Mutations at the interface between a nanobody and a thioredoxin-dependent peroxiredoxin

The target was a thioredoxin-dependent peroxiredoxin, an enzyme that reduces peroxides. The site spanned a loop and the helix it leads into, a nearby pair of strands, and several basic side chains.

Target sequence: MDTLEGEAAPEFTIKLEDGTVASSSSYIGKKNIVLYFYPKDDTPGCTREAEGFRDAHAEFARLDTIIVGVSGDGASSHANFRKKYQLPFELISDEDSSLSKLYGTWVEKHMFSKSYMGIERSTFLIDKHGKIRKIWRKVKVDGHVDAVLDAAKSLENETV

Starting nanobody: QVQLQESGGGLVQAGGSLRLSCAASGRSISLYAMGWFRQAPGKEREFVAAVSKSGGSTYYADSVKGRFTISRDNAKNTVFLQMNSLKPEDTAVYYCAGDEIATGLLDDEDDLYWGKGTQVTVSS

A model of the two together, with the target as the first chain:
Amino acid sequence: MDTLEGEAAPEFTIKLEDGTVASSSSYIGKKNIVLYFYPKDDTPGCTREAEGFRDAHAEFARLDTIIVGVSGDGASSHANFRKKYQLPFELISDEDSSLSKLYGTWVEKHMFSKSYMGIERSTFLIDKHGKIRKIWRKVKVDGHVDAVLDAAKSLENETV
Amino acid sequence: QVQLQESGGGLVQAGGSLRLSCAASGRSISLYAMGWFRQAPGKEREFVAAVSKSGGSTYYADSVKGRFTISRDNAKNTVFLQMNSLKPEDTAVYYCAGDEIATGLLDDEDDLYWGKGTQVTVSS
């Protein structure tokens, strides 16, 4: 059971295309937000996931839904990643892991009797009231964007 | 971006030895933890061996421990798998893989860079 589901989404900031900074709370009453966390720019799975969200971007836009990605990479890496794959959405640089910690995506990973901290691939669907409506943790990339899109469609069906 | 190509597979008698090579191009393997996986027909792909980015740590599946040795040569941009005391159950396609995540140890197959695979067949 995920304790964040149904709760107010922790606030974050987004750097817009015009260079200004918007608070996530400024989208309340206006947009749903798909906030997704991924381990590293320009790796195979992270690229497939970003390309999937890119290819579905118009469908999300029709549902008043913006997409925002988060990784620990710096702003320069994000700029190159966005340009290389023509990503039409913003990427947050979480170099100190503070946003990942707020969302519980900075997790202990176990391999070969060793453990280390890292970003767990996750996605949060935040509605127009700023509430987390659905959470995907330990995401497998295949089929994920379609599942998120289906969930965003279901939100629209709930409005009267 | 890194491209991986395995070689050295083939047919070998049980009890024999075989050495697989994985040549990397496009980027230095010094940027990656490297490993080997294998897939027998009708089975899931399984982990075989890994070597850390630094080369200081090696890891093996229980089924190959003591028989297989992974090594890396960053100067030649190549990873090796020495396979000794081969058994018919080692028959599989062997895949080289690289993990660019800074602390990764090949634990997320979605984010690995994969080679094309090389067939190893162990006859009795």
């Amino acid at each position: 059971m995920d304790t964040l589901e149904g709760e107010a989404a922790p606030e974050f900031t987004i750097k817009l295309e015009d260079g200004t900074v918007a608070s996530s709370s400024s989208y309340i009453g206006k947009k749903n937000i798909v906030l997704y966390f991924y381990p590293k720019d320009d790796t195979p799975g992270c690229t497939r996931e970003a390309e999937g969200f890119r290819d579905a971007h118009a469908e999300f836009a029709r549902l008043d839904t913006i997409i925002v990605g988060v990784s620990g990479d710096g702003a320069s890496s994000h700029a190159n990643f966005r340009k290389k794959y023509q990503l039409p959405f913003e990427l947050i640089s979480d170099e100190d892991s503070s946003l990942s910690k707020l969302y519980g995506t900075w997790v202990e990973k176990h391999m070969f009797s060793k453990s280390y901290m890292g970003i767990e691939r996750s996605t949060f669907l935040i509605d127009k009231h700023g509430k987390i409506r659905k959470i995907w943790r330990k995401v497998k990339v295949d089929g994920h964007v379609d599942a998120v899109l289906d969930a965003a469609k279901s939100l629209e069906n709930e409005t009267v | 971006q890194v491209q991986l190509q395995e070689s050295g597979g083939g047919l070998v008698q049980a009890g024999g030895s075989l050495r697989l090579s994985c040549a990397a191009s496009g980027r230095s393997i010094s940027l990656y933890a490297m490993g080997w996986f294998r897939q027998a027909p009708g089975k899931e792909r399984e982990f075989v061996a890994a070597v850390s980015k630094s080369g200081g740590s090696t890891y093996y599946a229980d089924s190959v421990k003591g028989r297989f040795t992974i090594s890396r040569d960053n100067a030649k941009n190549t990873v090796f798998l020495q396979m000794n005391s081969l058994k018919p159950e080692d028959t599989a396609v062997y895949y080289c893989a690289g993990d660019e995540i800074a602390t990764g140890l090949l634990d997320d197959e979605d984010d690995l860079y994969w080679g094309k695979g090389t067939q190893v067949t162990v006859s009795s």

Residues were numbered sequentially along each chain, without an antibody scheme. Every structure and outcome was computed, and no binding was measured. Mutations were made only in the binder, each time on the current lead, initially the starting design. Its CDR3 supplied most contacts, while framework F47 and CDR2 A50 and Y59 lay against target F112.

The first mutant carried E100->D and I101->G. Both original residues rested against target K40, and I101 also met target P39. It scored below the current lead. Neither replacement held a steady contact, probably because the shortened side chains could not reach that loop.

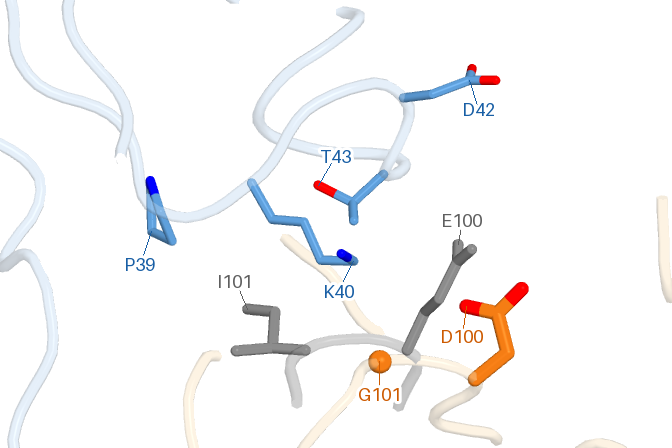
E100->D and I101->G near target P39, K40, D42 and T43, with old side chains gray, new ones orange and target residues blue. Dashes in these pictures mark polar contacts in a single prediction; some don't hold up in repeat predictions, and the text doesn't count them.

E100->D and I101->Q altered the same pair, alongside L105->I, which lay against target M111, and Y113->F, which touched target P44 and hydrogen-bonded to the target D42 backbone. The result fell below the current lead. Only F113 among the replacements kept a steady contact, with target P44, suggesting that lost packing contributed.

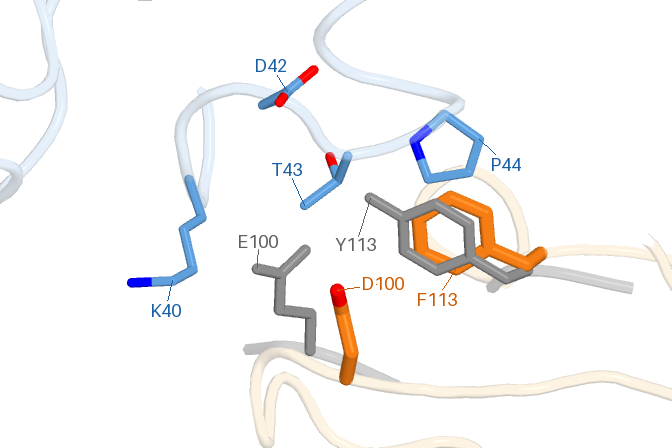
Y113->F and E100->D near target K40, D42, T43 and P44.

S57->T changed a CDR2 residue that grazed target K114, and Y113->D changed the tyrosine at target D42 and P44. This pair scored below the current lead. D113 still met target P44 but lost the hydrogen bond, and binder Q1 gained contacts nearby. A small carboxylate was probably a poor cover for proline.

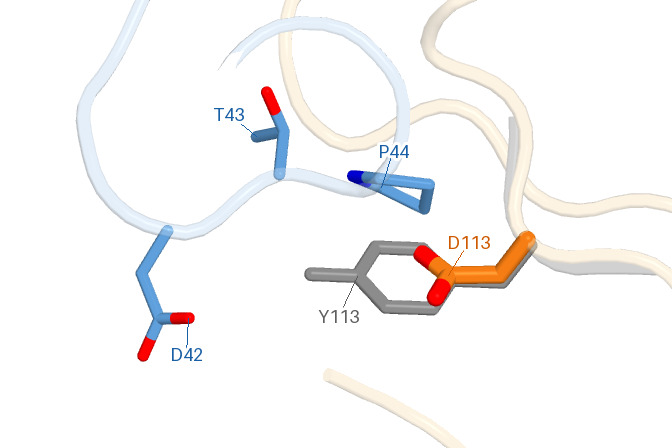
Y113->D near target D42, T43 and P44.

Y113->F was next paired with D110->R. Binder D110 had formed a salt bridge with target R48 and hydrogen bonds to the backbone of target G45 and V141. The mutant scored far below the current lead and could not be placed reliably. Arginine was probably repelled by this basic patch.

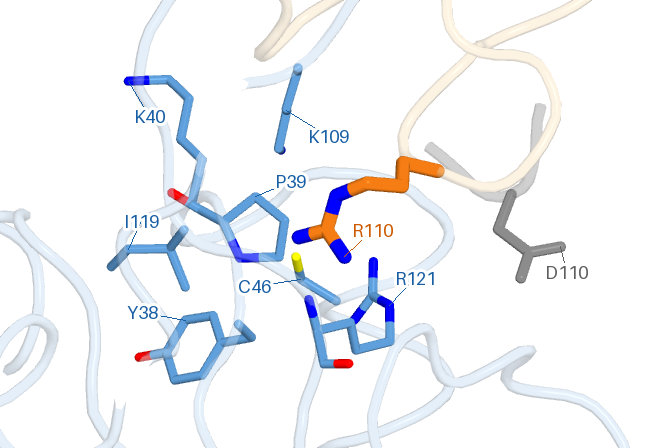
D110->R, overlaid on the lead's pose, near target P39, K40, C46 and R121.

L106->F and L112->S changed leucines that brushed target M111 and P44, respectively. They came with D108->S, at a salt bridge to target R121, and Y113->D, beside target D42 and P44. The score was below the current lead's, and the pose was uncertain. Losing the charge pair or the aromatic ring may have mattered.

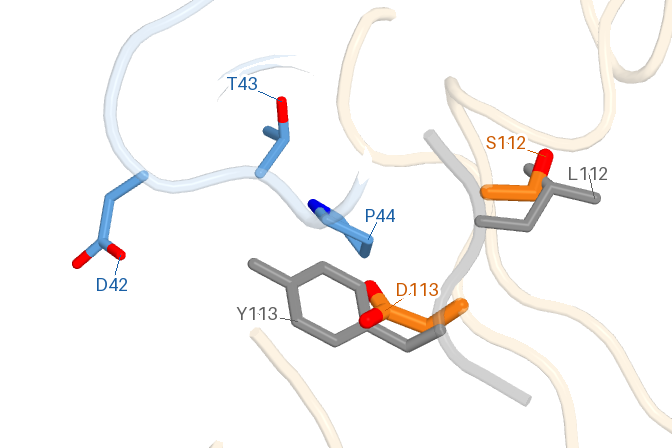
Y113->D and L112->S near target D42, T43 and P44.

D110->E and D111->R changed adjacent acids. Binder D110 paired with target R48, while D111 paired with target R121 and hydrogen-bonded to target T43 and the backbone of G45 and C46. The mutant scored far below the current lead, without a dependable pose. A positive charge facing target R121 was the likelier cause.

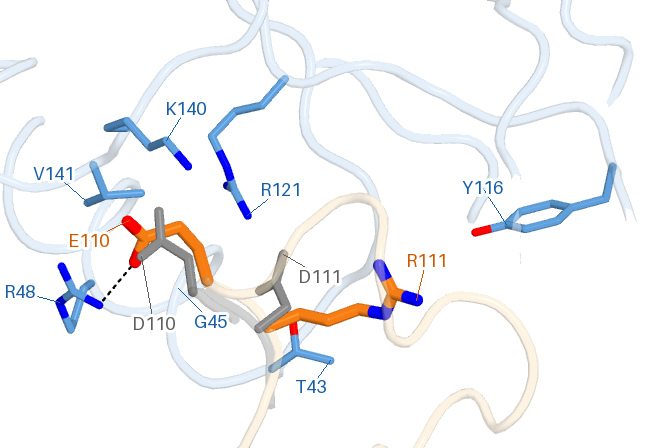
D110->E and D111->R near target T43, G45, R48, R121 and V141.

A50->D and Y59->A changed residues against target F112, T103->I one against target Y116, and Y113->M the tyrosine at target D42 and P44. Together they scored far below the current lead, and no clear pose emerged. Adding charge and removing a ring beside target F112 plausibly spoiled a hydrophobic contact.

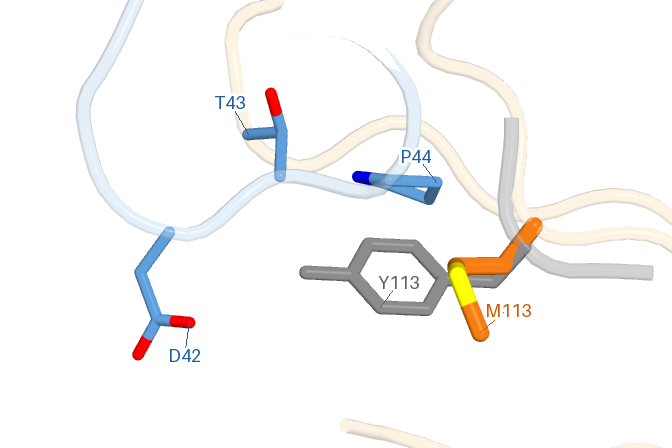
Y113->M near target D42, T43 and P44.

G104->I added a side chain where glycine had skimmed target Y116, and Y113->F removed the hydroxyl near target D42. This mutant scored above the current lead and replaced it. I104 nestled against target M111, F112 and K114, and F113 covered target T43 and P44. Binder Q1 now bonded to the target D42 backbone, and L106 met target M111. The added nonpolar packing apparently outweighed the loss of binder D111's hydrogen bonds to target T43, G45 and C46.

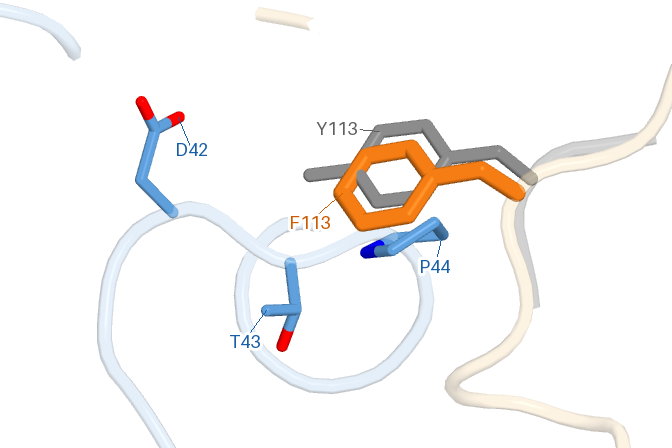
Y113->F near target D42, T43 and P44.

L106->Y changed a leucine lying against target M111, and D111->M changed the acid paired with target R121. The mutant scored far below the current lead and had no trustworthy pose. Methionine could not form the salt bridge, a likely cost, though the bulkier tyrosine may also have interfered.

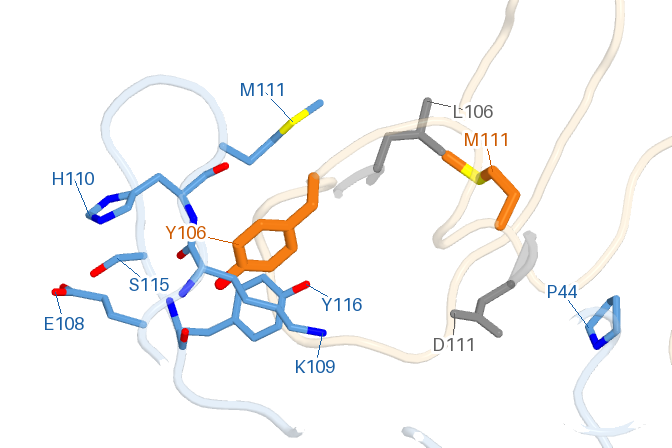
L106->Y and D111->M, overlaid on the lead's pose, near target P44, K109, M111 and Y116.

Y59->W and I101->V altered contacts with target F112 and with target P39 and K40, respectively. D107->L changed a residue loosely touching target K109, H110 and Y116, and F113->Y restored the hydroxyl by target T43 and P44. The combination scored far below the current lead. Its placement was unresolved, so contacts offered no explanation.

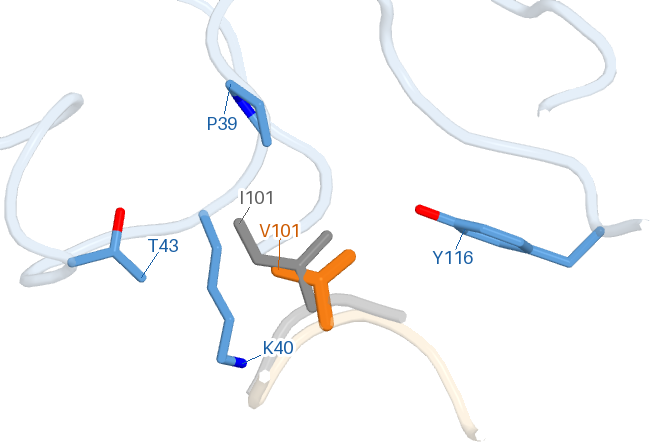
I101->V near target P39, K40, T43 and Y116.

Another mutant combined A102->L, against target Y116; I104->Y, against target M111, F112 and K114; L106->S, against target M111; and D111->A, paired with target R121. It scored far below the current lead, with no settled pose. Crowding at the strands and loss of the acid were both plausible causes.

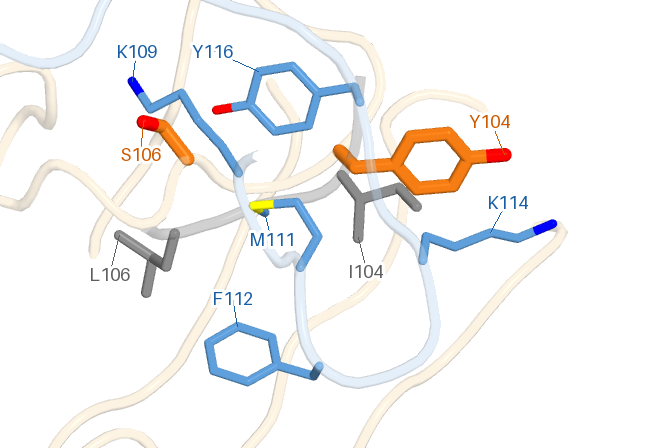
I104->Y and L106->S near target K109, M111, F112, K114 and Y116.

Y59->F changed the ring against target F112, and D110->E lengthened the acid at target G45, R48 and V141. The pair scored above the current lead and was carried forward. F59 touched target K114 as well as F112. E110 kept the aspartate's contacts, added a salt bridge with target R121 and leaned on target K140, probably through its longer reach. Binder D107 also paired with target K109, while L106 loosened from target M111. This result further implicated D111->R in the earlier mutant containing E110.

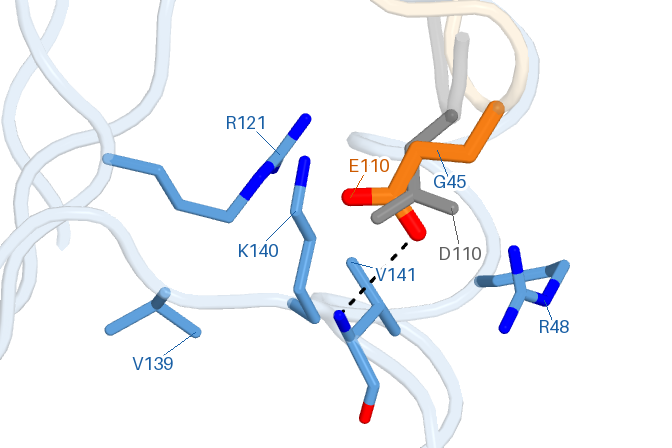
D110->E near target G45, R48, R121, K140 and V141.

L105->F changed a leucine against target M111 and F112, and L112->E one at the edge of target P44. The score dropped far below the current lead's, and the pose was unreliable. The ring may have crowded the strands, or another acid may have disturbed the already acidic CDR3.

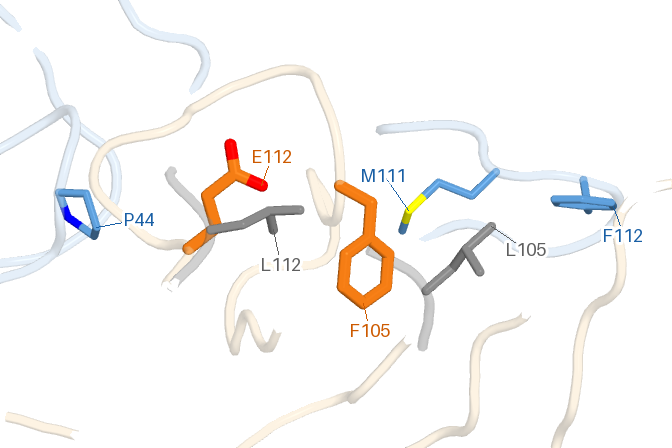
L105->F and L112->E, overlaid on the lead's pose, near target P44, M111 and F112.

S57->K and I104->D changed residues touching target K114, lightly and firmly, respectively. L112->V changed one grazing target P44, and F113->R the ring over target T43 and P44. This mutant scored far below the current lead and could not be positioned with confidence. Charges at binder 104 and 113 probably suited those packing sites poorly.

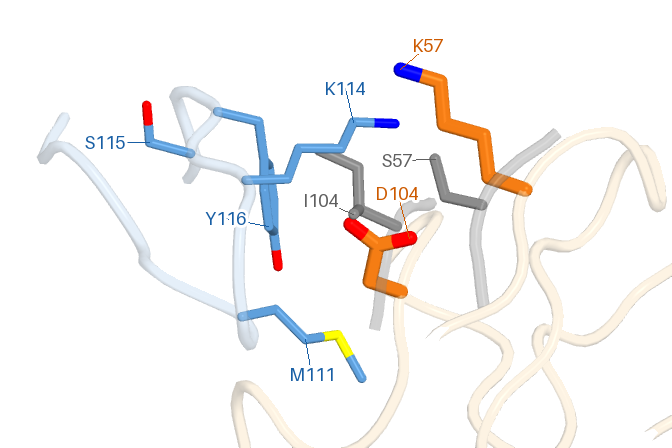
I104->D and S57->K near target M111, K114, S115 and Y116.

D111->Q neutralized the partner of target R121, and F113->T shrank the residue over target T43 and P44. The pair scored far below the current lead, leaving the pose in doubt. Glutamine's hydrogen-bonding ability may not have substituted for charge, and threonine offered less surface for packing.

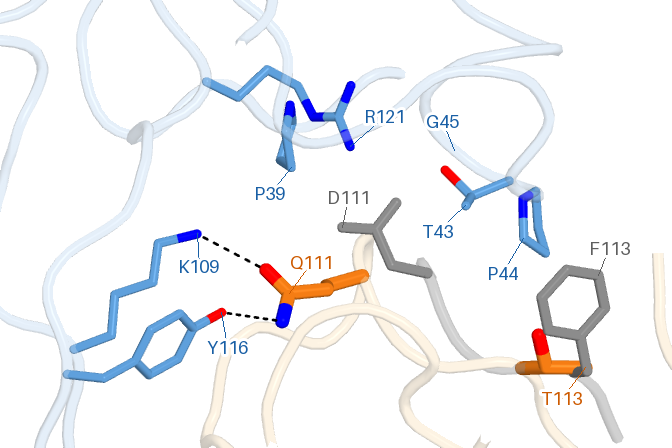
D111->Q and F113->T near target T43, P44, G45 and R121.

A102->V and L106->F changed residues against target Y116 and just touching target M111, respectively. They accompanied D111->T, at target R121, and F113->Y, at target T43 and P44. The mutant scored far below the current lead. T111 met target P39 instead of R121, and binder I101 and I104 lost target P39 and K114, respectively. Y113 regained its bond to the target D42 backbone and binder D108 paired with target R121, but these gains apparently did not compensate.

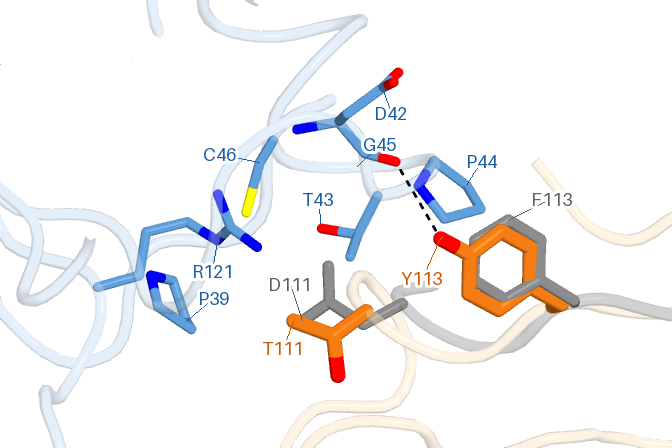
D111->T and F113->Y near target P39, D42, T43, P44 and R121.

E100->I changed a contact with target K40, and L106->E a glancing one with target M111. D107->E altered the partner of target K109 and Y116, and D108->F an acid now paired with target K140. The result was far below the current lead, with no credible pose. Removing acids beside target lysines may have contributed.

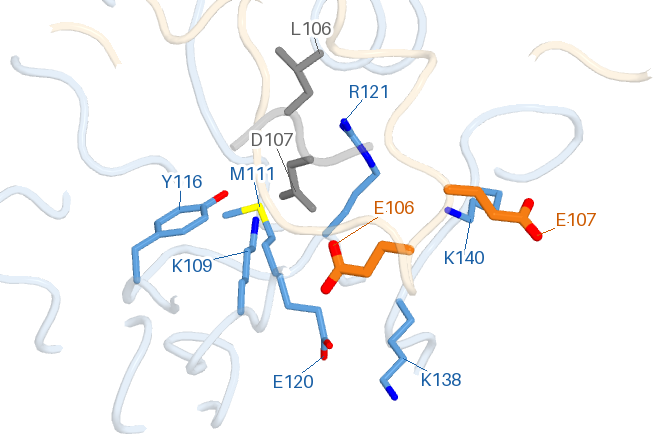
D107->E and L106->E, overlaid on the lead's pose, near target K109, M111, Y116 and K140.

A102->S changed the residue against target Y116, and L105->G the one against target M111 and F112. D107->G removed the partner of target K109 and Y116, and D108->E lengthened that of target K140. This mutant scored above the current lead and succeeded it. The glycines made only faint contact, but S102 met target M111 and Y116, and E108 kept the salt bridge. Binder I104 extended to target S115 and Y116, and I101 to target T43. A more flexible loop may have settled closer, although no mutation could be credited alone.

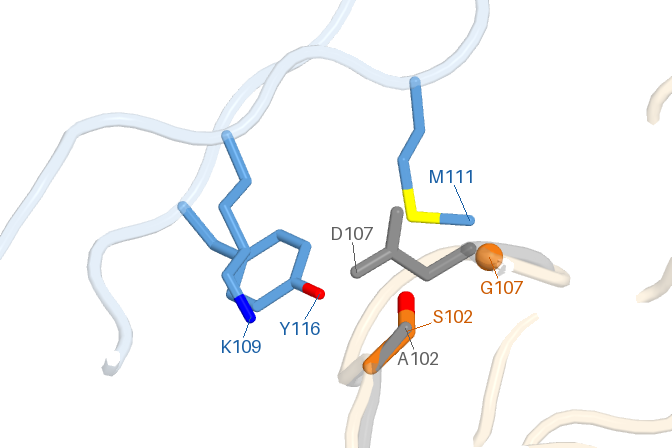
A102->S and D107->G near target K109, M111 and Y116.

That mutant was the best overall, scoring far above the starting design with a confidently predicted interface. It retained Y59->F, A102->S, G104->I, L105->G, D107->G, D108->E, D110->E and Y113->F.

Final nanobody: QVQLQESGGGLVQAGGSLRLSCAASGRSISLYAMGWFRQAPGKEREFVAAVSKSGGSTFYADSVKGRFTISRDNAKNTVFLQMNSLKPEDTAVYYCAGDEISTIGLGEEEDLFWGKGTQVTVSS

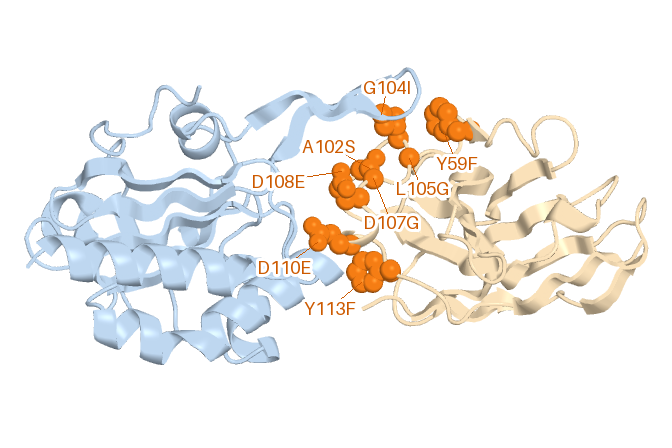
The final complex, with the target pale blue, the binder pale orange and side chains that differ from the start as orange spheres.

The predictions favored acids facing the target's basic patch: binder E108 at target K140, and binder E110 and D111 at target R121, with E110 also bonding to the backbone of target G45 and V141. On either side they favored close, largely nonpolar packing. Binder F113 covered target T43 and P44, I101 met target P39 and T43, and E100 lay along target K40. Binder I104 and the small S102 fitted the strands around target M111 and Y116, while F47 and F59 met target F112. Binder 105 and 107 tolerated glycine.

Since mutations always came in groups, individual preferences remained inferences. The most consistent was to keep binder D111, as every mutant replacing it scored far below its lead. The predictions also disfavored arginine at binder 110, shorter side chains at 100 and 101, charge or extra bulk at 104, and loss of the aromatic ring at 113.